The target is an Activator of Hsp90 ATPase homologue 1/2-like C-terminal domain-containing protein. Its binding site combines aromatic surfaces, an acidic patch and a lysine-bearing C-terminal tail.

Target sequence: MTINNNVYINQLKPTAKAAMLIRKPIDQVFEAFINPNITSKFWFTKSSDRLEVKKQITWTWEMYSFSAQINVQEIEKNKKILIEWDTYKIPTLVEWQFTSISSEETFVTITNTGFIGDGDEVIEQAISSTEGFTLVLAGAKAFLEHNIILNLISDRFPKK

Starting minibinder, 64 residues: MPAAPFGHVSRRALRIALRHYIERHGNDPRARRLLERLERSGGDARVRREVQERFMDLMREAVQ

The binder begins with its N-terminal loop against target Y64, E124 and F157, and helix 1 against target Y88 and I90. Helix 3 reaches the acidic target residues E121 and E124, the M63–S65 stretch and the tail. All structures and binding outcomes here are computed, not measured in a laboratory.

## Mutant 1: A3F+V63A

In simulations of the complex, the A3F+V63A variant is predicted to bind more favorably than the starting design. Loop residue A3 only grazes target W61 and W85, whereas phenylalanine rests against W61, a plausible aromatic pairing. In helix 3, A63 gives up target Y64 but keeps the contact with target M63 and the backbone hydrogen bond to S65. Neither substitution is tested alone, and both carry forward as the running best.

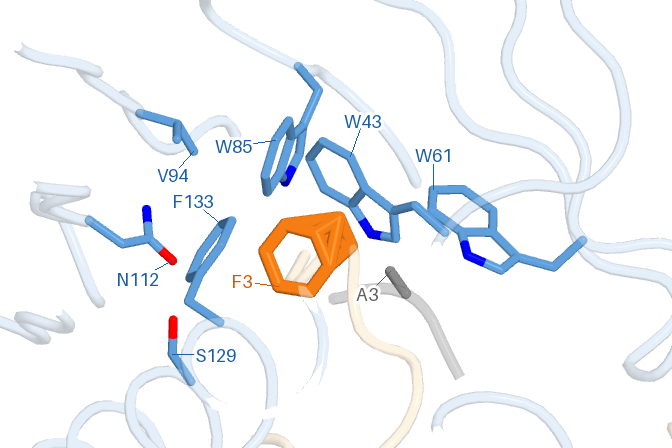
A3F near target W61 and W85, with the old side chain gray, the new one orange and target residues blue. Only one of the repeated predictions is pictured each time, with dashes for its possible hydrogen bonds; the discussion ignores those that don't recur across predictions.

## Mutant 2: F3Q+R49Y+R54D

The substitution set F3Q+R49Y+R54D is predicted to underperform the running best. It removes the loop's ring from target W61 and, in helix 3, the arginine paired with target E124. R54D could relieve repulsion from target K160, but any benefit appears outweighed. The mutant cannot be placed reliably, so its new contacts are unknown.

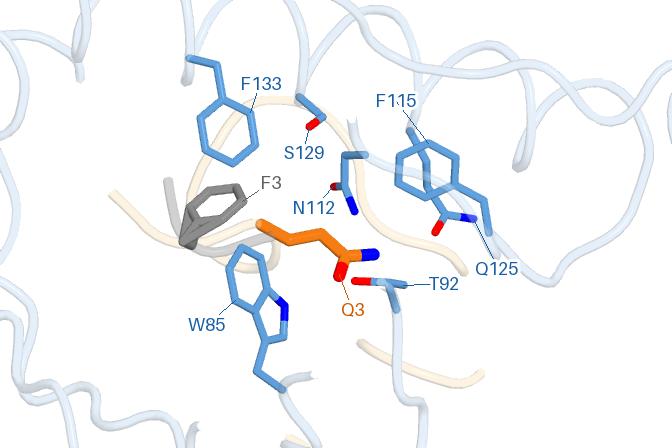
F3Q overlaid on the earlier pose, near target W85, S129 and F133.

## Mutant 3: S10Y+R60D+A62L

Following S10Y+R60D+A62L, the binder is expected to bind far less tightly. In the running best, R60 of helix 3 hydrogen-bonds to target S154 and the backbones of target M63 and F157. Aspartate lacks both the reach and the donor groups for this. The other substitutions add bulk beside target E121 and S65, and without a dependable pose the blame cannot be divided.

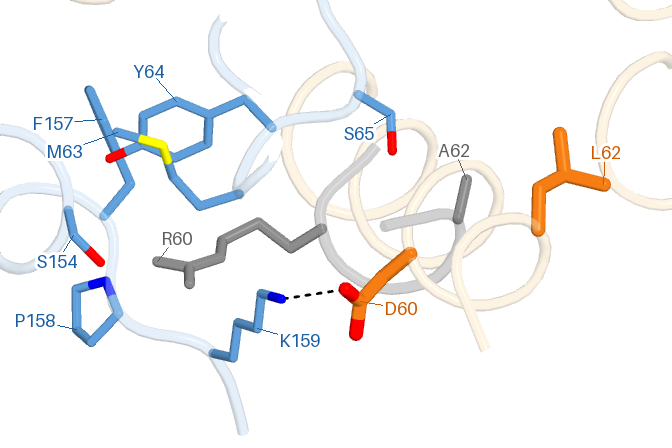
R60D+A62L beside target M63, S65, S154 and F157.

## Mutant 4: F6P+G7E+H8E

Consider F6P+G7E+H8E, which greatly worsens predicted binding. The binder's loop loses the ring that lies on target F157, while G7 and H8 have no persistent contacts in the running best. No trustworthy pose emerges. Proline may distort the loop, and the glutamates may be repelled by the target's acidic patch.

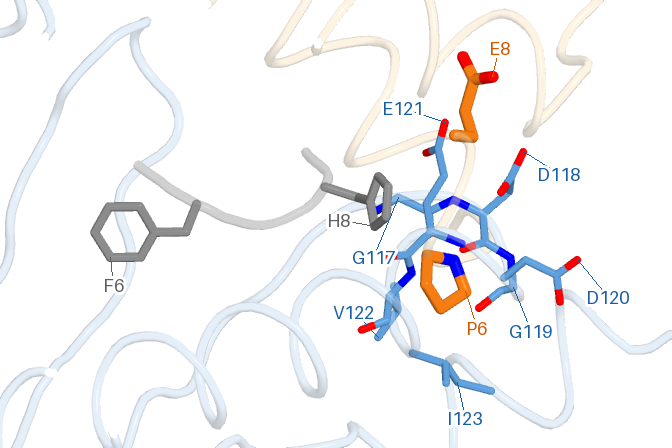
F6P+H8E overlaid on the earlier pose, with target D118, D120 and E121.

## Mutant 5: F3Y+R49E

Benchmarked against the running best, F3Y+R49E ranks lower for predicted binding. Binder Y3 leaves target W61 for G132 and F157, hydrogen-bonding to the G132 backbone. Reversing the charge at position 49 removes its salt bridge to target E124, and neighboring binder R48 loses its own. An acid probably suits this patch poorly, though the loop's rearrangement may also contribute.

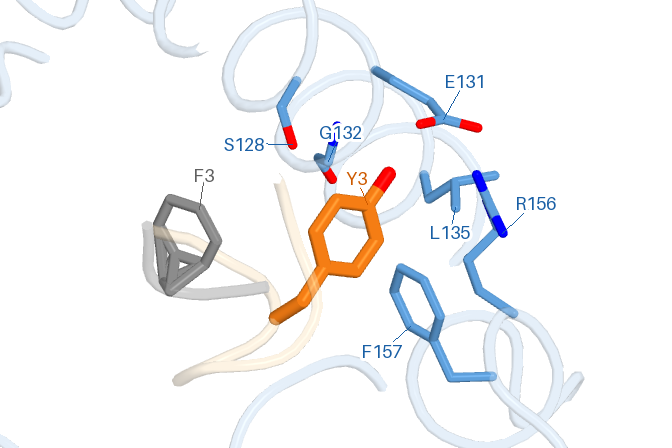
F3Y near target G132 and F157, with the old binder overlaid on the new pose.

## Mutant 6: P2G+R49Y

In simulations, P2G+R49Y is predicted to bind less favorably than the running best. Binder P2 only brushes target W85, but glycine could loosen the loop, and tyrosine cannot replace R49's salt bridge to target E124. The new pose is uncertain. Every mutant replacing R49 so far ranks lower, although always with other substitutions alongside.

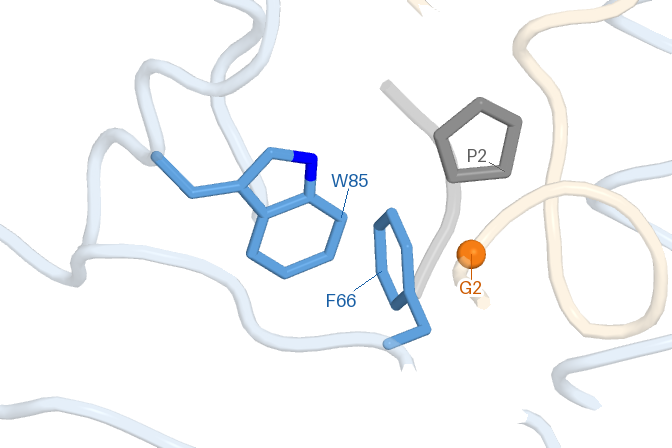
P2G overlaid on the earlier pose, near target F66 and W85.

## Mutant 7: H20E+M56I

The substitution set H20E+M56I outperforms the running best in the predictions. In helix 1, H20 has no lasting contact, whereas E20 lies against target Y88. In helix 3, isoleucine keeps methionine's contact with target F157 but drops target Y64. Elsewhere, binder H8 gains target E124 and binder S10 leaves E121. Fuller coverage of Y88 or a less flexible side chain on F157 could explain the gain, and both substitutions carry forward.

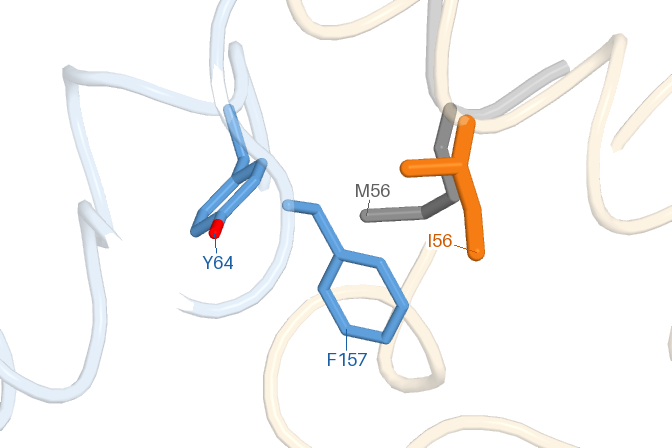
M56I beside target Y64 and F157.

## Mutant 8: F3A+I56M

Following F3A+I56M, the binder is predicted to hold the target less tightly. Binder F3, which now sits on target Y88, gives way to an alanine that touches target G132 and F133 and makes a backbone hydrogen bond to target W43. Binder M56 meets target Y64 instead of F157, and binder E20 loses Y88. These losses may outweigh the alanine's new contacts.

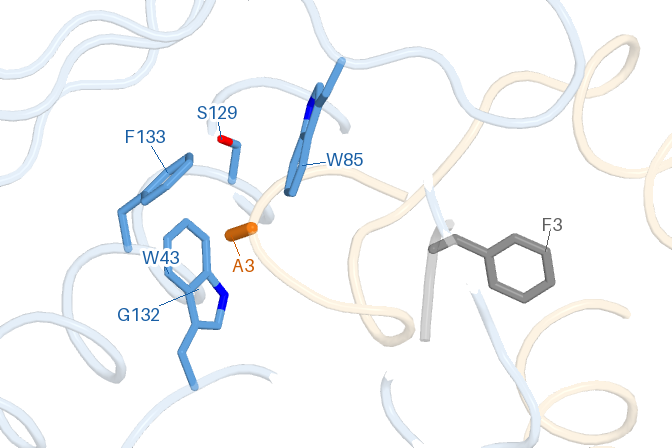
F3A near target W43, G132 and F133, with the old binder overlaid on the new pose.

## Mutant 9: R48I+D57E

Consider R48I+D57E, which worsens modelled binding. In helix 3, isoleucine forfeits R48's salt bridges to target E121 and E124 and finds no stable partner. Binder E57 still pairs with target K160 but lacks aspartate's close packing there. The lost charge pairing is a likely cost, apparently not repaid by new contacts from binder A45 and E53.

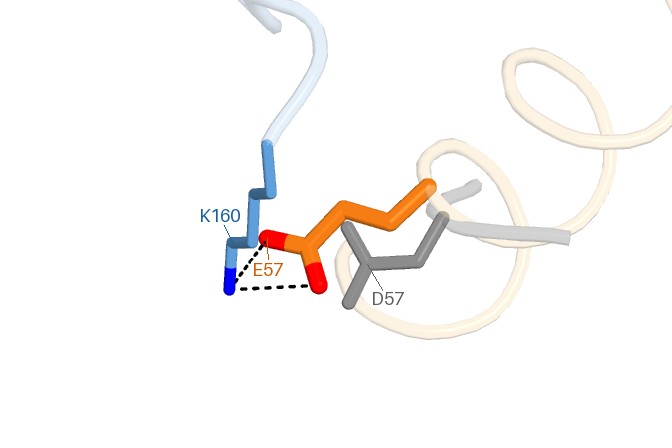
D57E beside target K160.

## Mutant 10: F3A+H8Y+V9M

Benchmarked against the running best, F3A+H8Y+V9M ranks higher for predicted binding. Binder Y8 keeps histidine's contact with target E124 and backbone hydrogen bond to S128, adding a hydrogen bond to E121 and packing against E121 and Q125. Binder M9 reaches target Y88, whereas valine only skims Q125. A3 again trades target Y88 for W43, G132 and F133, and binder R48 loses its bridge to E121.

Since F3A also appears in mutant 8, its value may depend on context: here M9 takes over the Y88 contact that F3 leaves. All three loop substitutions carry forward.

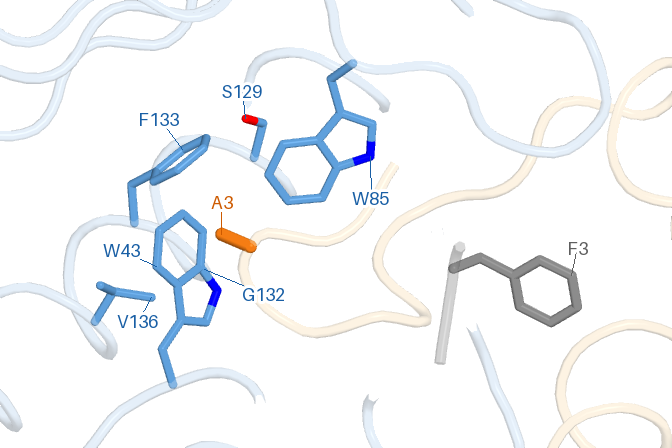
F3A among target W43, G132, F133 and V136, with the old binder overlaid on the new pose.

## Mutant 11: A3T+F55I

In simulations, A3T+F55I is predicted to bind less favorably than the running best. Threonine keeps target G132 and reaches I153, but loses target F133 and the backbone hydrogen bond to W43. Binder M1, A4 and F6 also shed contacts, suggesting that the branched side chain unsettles the loop. F55 in helix 3 scarcely meets target Y88 and I55 has no regular contact, so any effect there may be indirect.

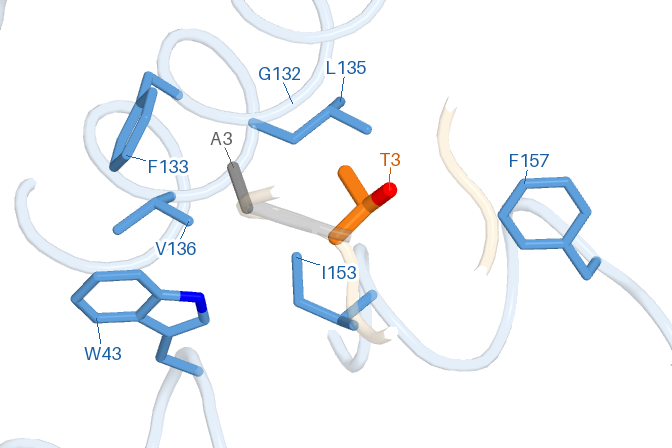
A3T near target W43, G132, F133 and I153.

## Mutant 12: P2Y+P5V

The substitution set P2Y+P5V is computed to underperform the running best. Tyrosine turns a glancing contact with target W85 into packing against W85 and S129. Valine keeps target W61 and Y64 but loses F66, and binder A3 loses its hydrogen bond to target W43. Although binder R48 regains salt bridges, the prolines may matter more by holding the loop's shape.

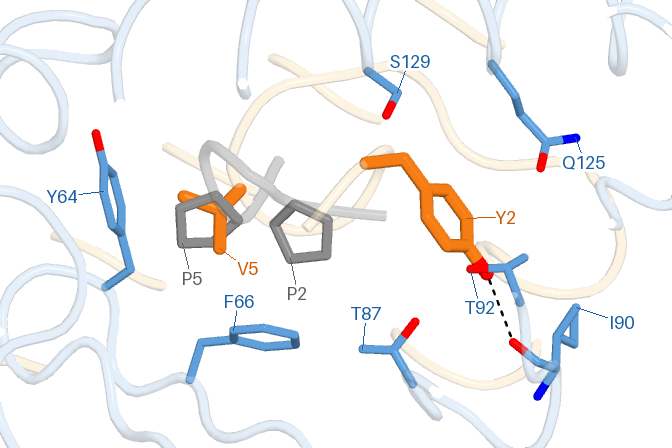
P2Y+P5V near target Y64, F66 and S129.

## Mutant 13: R54L+M59F

Following R54L+M59F, the binder is expected to bind much less tightly. In helix 3, leucine removes a positive charge near target K160, while phenylalanine adds target Y64 to the S65 and F66 contacts. However, the backbone hydrogen bond to target S65 disappears, and binder F6 loses target F66. The rigid ring may crowd a spot that flexible methionine shares with the binder's loop, though R54L could also contribute.

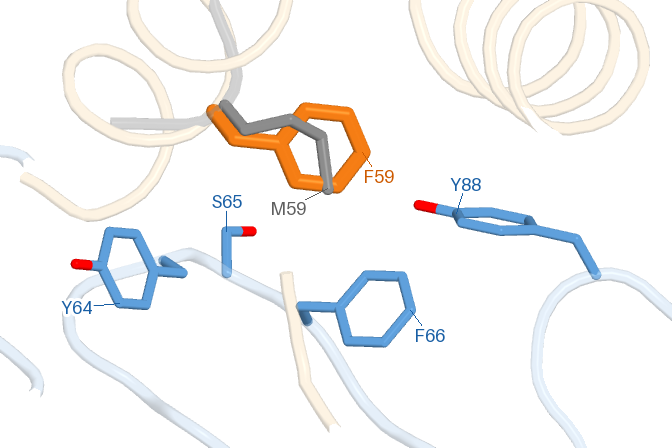
M59F beside target Y64, S65 and F66.

## Mutant 14: P5I+F55Q+M59N

Consider P5I+F55Q+M59N, which sharply worsens predicted binding. Isoleucine retains proline's aromatic partners, but binder N59 keeps only the backbone hydrogen bond to target S65, losing the packing on S65 and F66. Binder Q55 makes no lasting contact. The pose shifts, and binder A3 leaves target W43 and G132. Polar replacements in helix 3 may weaken hydrophobic packing while the loop loses proline's stiffness.

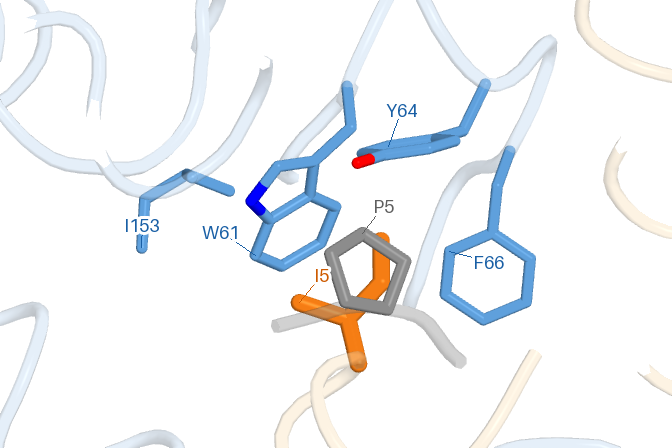
P5I against target W61, Y64 and F66.

## Mutant 15: P2F+S10E

Benchmarked against the running best, P2F+S10E ranks far lower for predicted binding. Phenylalanine, like proline, hardly reaches target W85. Glutamate replaces a lightly engaged loop serine and puts negative charge beside target E121, while binder R11 loses its salt bridges to target D118 and E121. Repulsion at the acidic patch is the likeliest explanation.

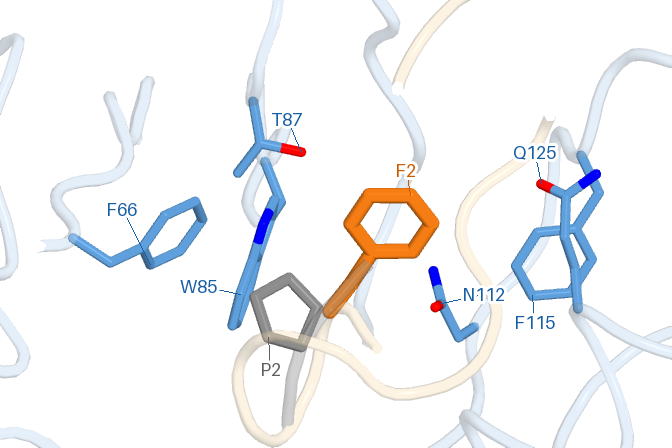
P2F near target W85 and N112.

## Mutant 16: S10K+R11H+A13W

In simulations, S10K+R11H+A13W is computed to bind far less favorably than the running best. Binder K10 settles on target I90 without pairing with an acid. In helix 1, histidine loses R11's links to target D118 and E121, while tryptophan covers target Y88, K89 and I90, where alanine had little contact. The binder shifts and its F6 leaves target F157. Added bulk apparently cannot replace the arginine, and may itself displace the binder.

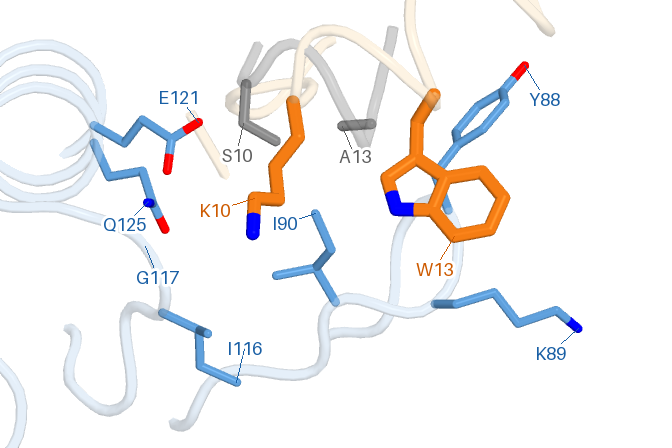
S10K+A13W near target Y88, K89, I90 and E121.

## Mutant 17: A17E+E20Y

The substitution set A17E+E20Y falls far short of the running best in predicted binding. In helix 1, E17 touches target Y88 as alanine does, but Y20 loses that contact. The pose moves, and binder A3 parts from target W43, G132 and F133. Larger side chains on this helix face may disturb how the whole binder sits.

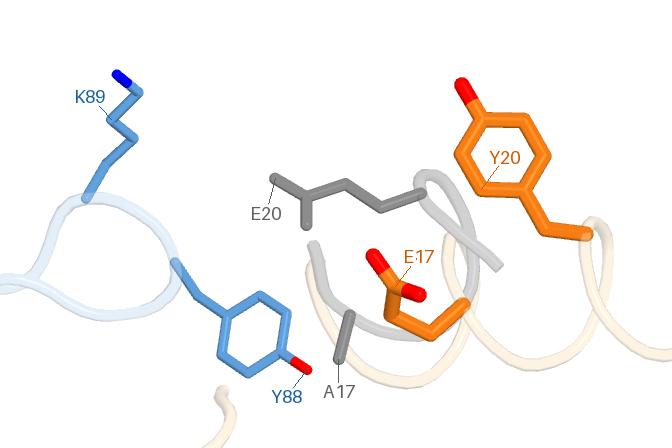
A17E+E20Y beside target Y88 and K89.

## The overall best

Mutant 10 is the overall best, ranking far above the start for predicted binding, with a confidently modelled interface. It differs from the start by H8Y+V9M+H20E+M56I+V63A.

Its sequence: MPAAPFGYMSRRALRIALREYIERHGNDPRARRLLERLERSGGDARVRREVQERFIDLMREAAQ

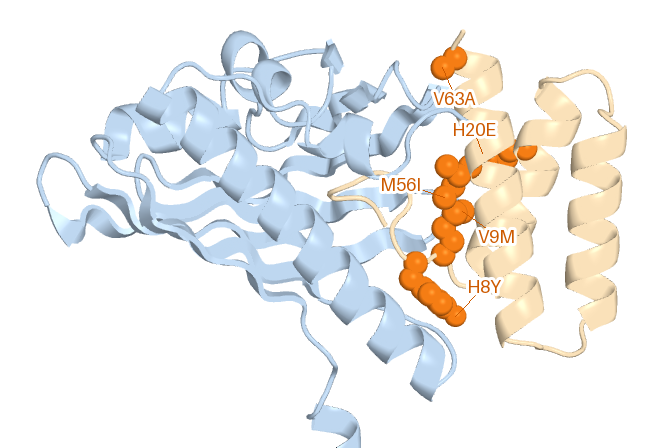
The final complex, with the target pale blue, the binder pale orange and side chains that differ from the start as orange spheres.

## What the target wants

Because every mutant combines substitutions, preferences at single positions are inferences. In the binder's loop, the predictions favor proline at 2, with P5 and F6 against the aromatic surface formed by target W61, Y64, F66 and F157. Position 8 suits a hydrogen-bonding aromatic, and position 9 a long hydrophobic side chain reaching target Y88. With those present, position 3 can be a small alanine whose backbone meets target W43.

In helix 1, the favored arrangement has R11 paired with target D118 and E121, small residues at 13 and 17, and I16 and E20 on target Y88. In helix 3, it has compact, hydrophobic I56 on target F157, acidic D57 at target K160, flexible M59 on target S65 and F66, and R60 donating hydrogen bonds to the target backbone. Arginines at 48 and 49 also seem worth keeping, although their salt bridges are absent from the final model.

The predictions disfavor acids facing target E121 and E124, replacing binder R11 or R60, removing the loop's prolines, and aromatic or polar replacements for binder M59. Extra bulk also deserves caution, since a local gain in contact often comes with losses along the binder's loop.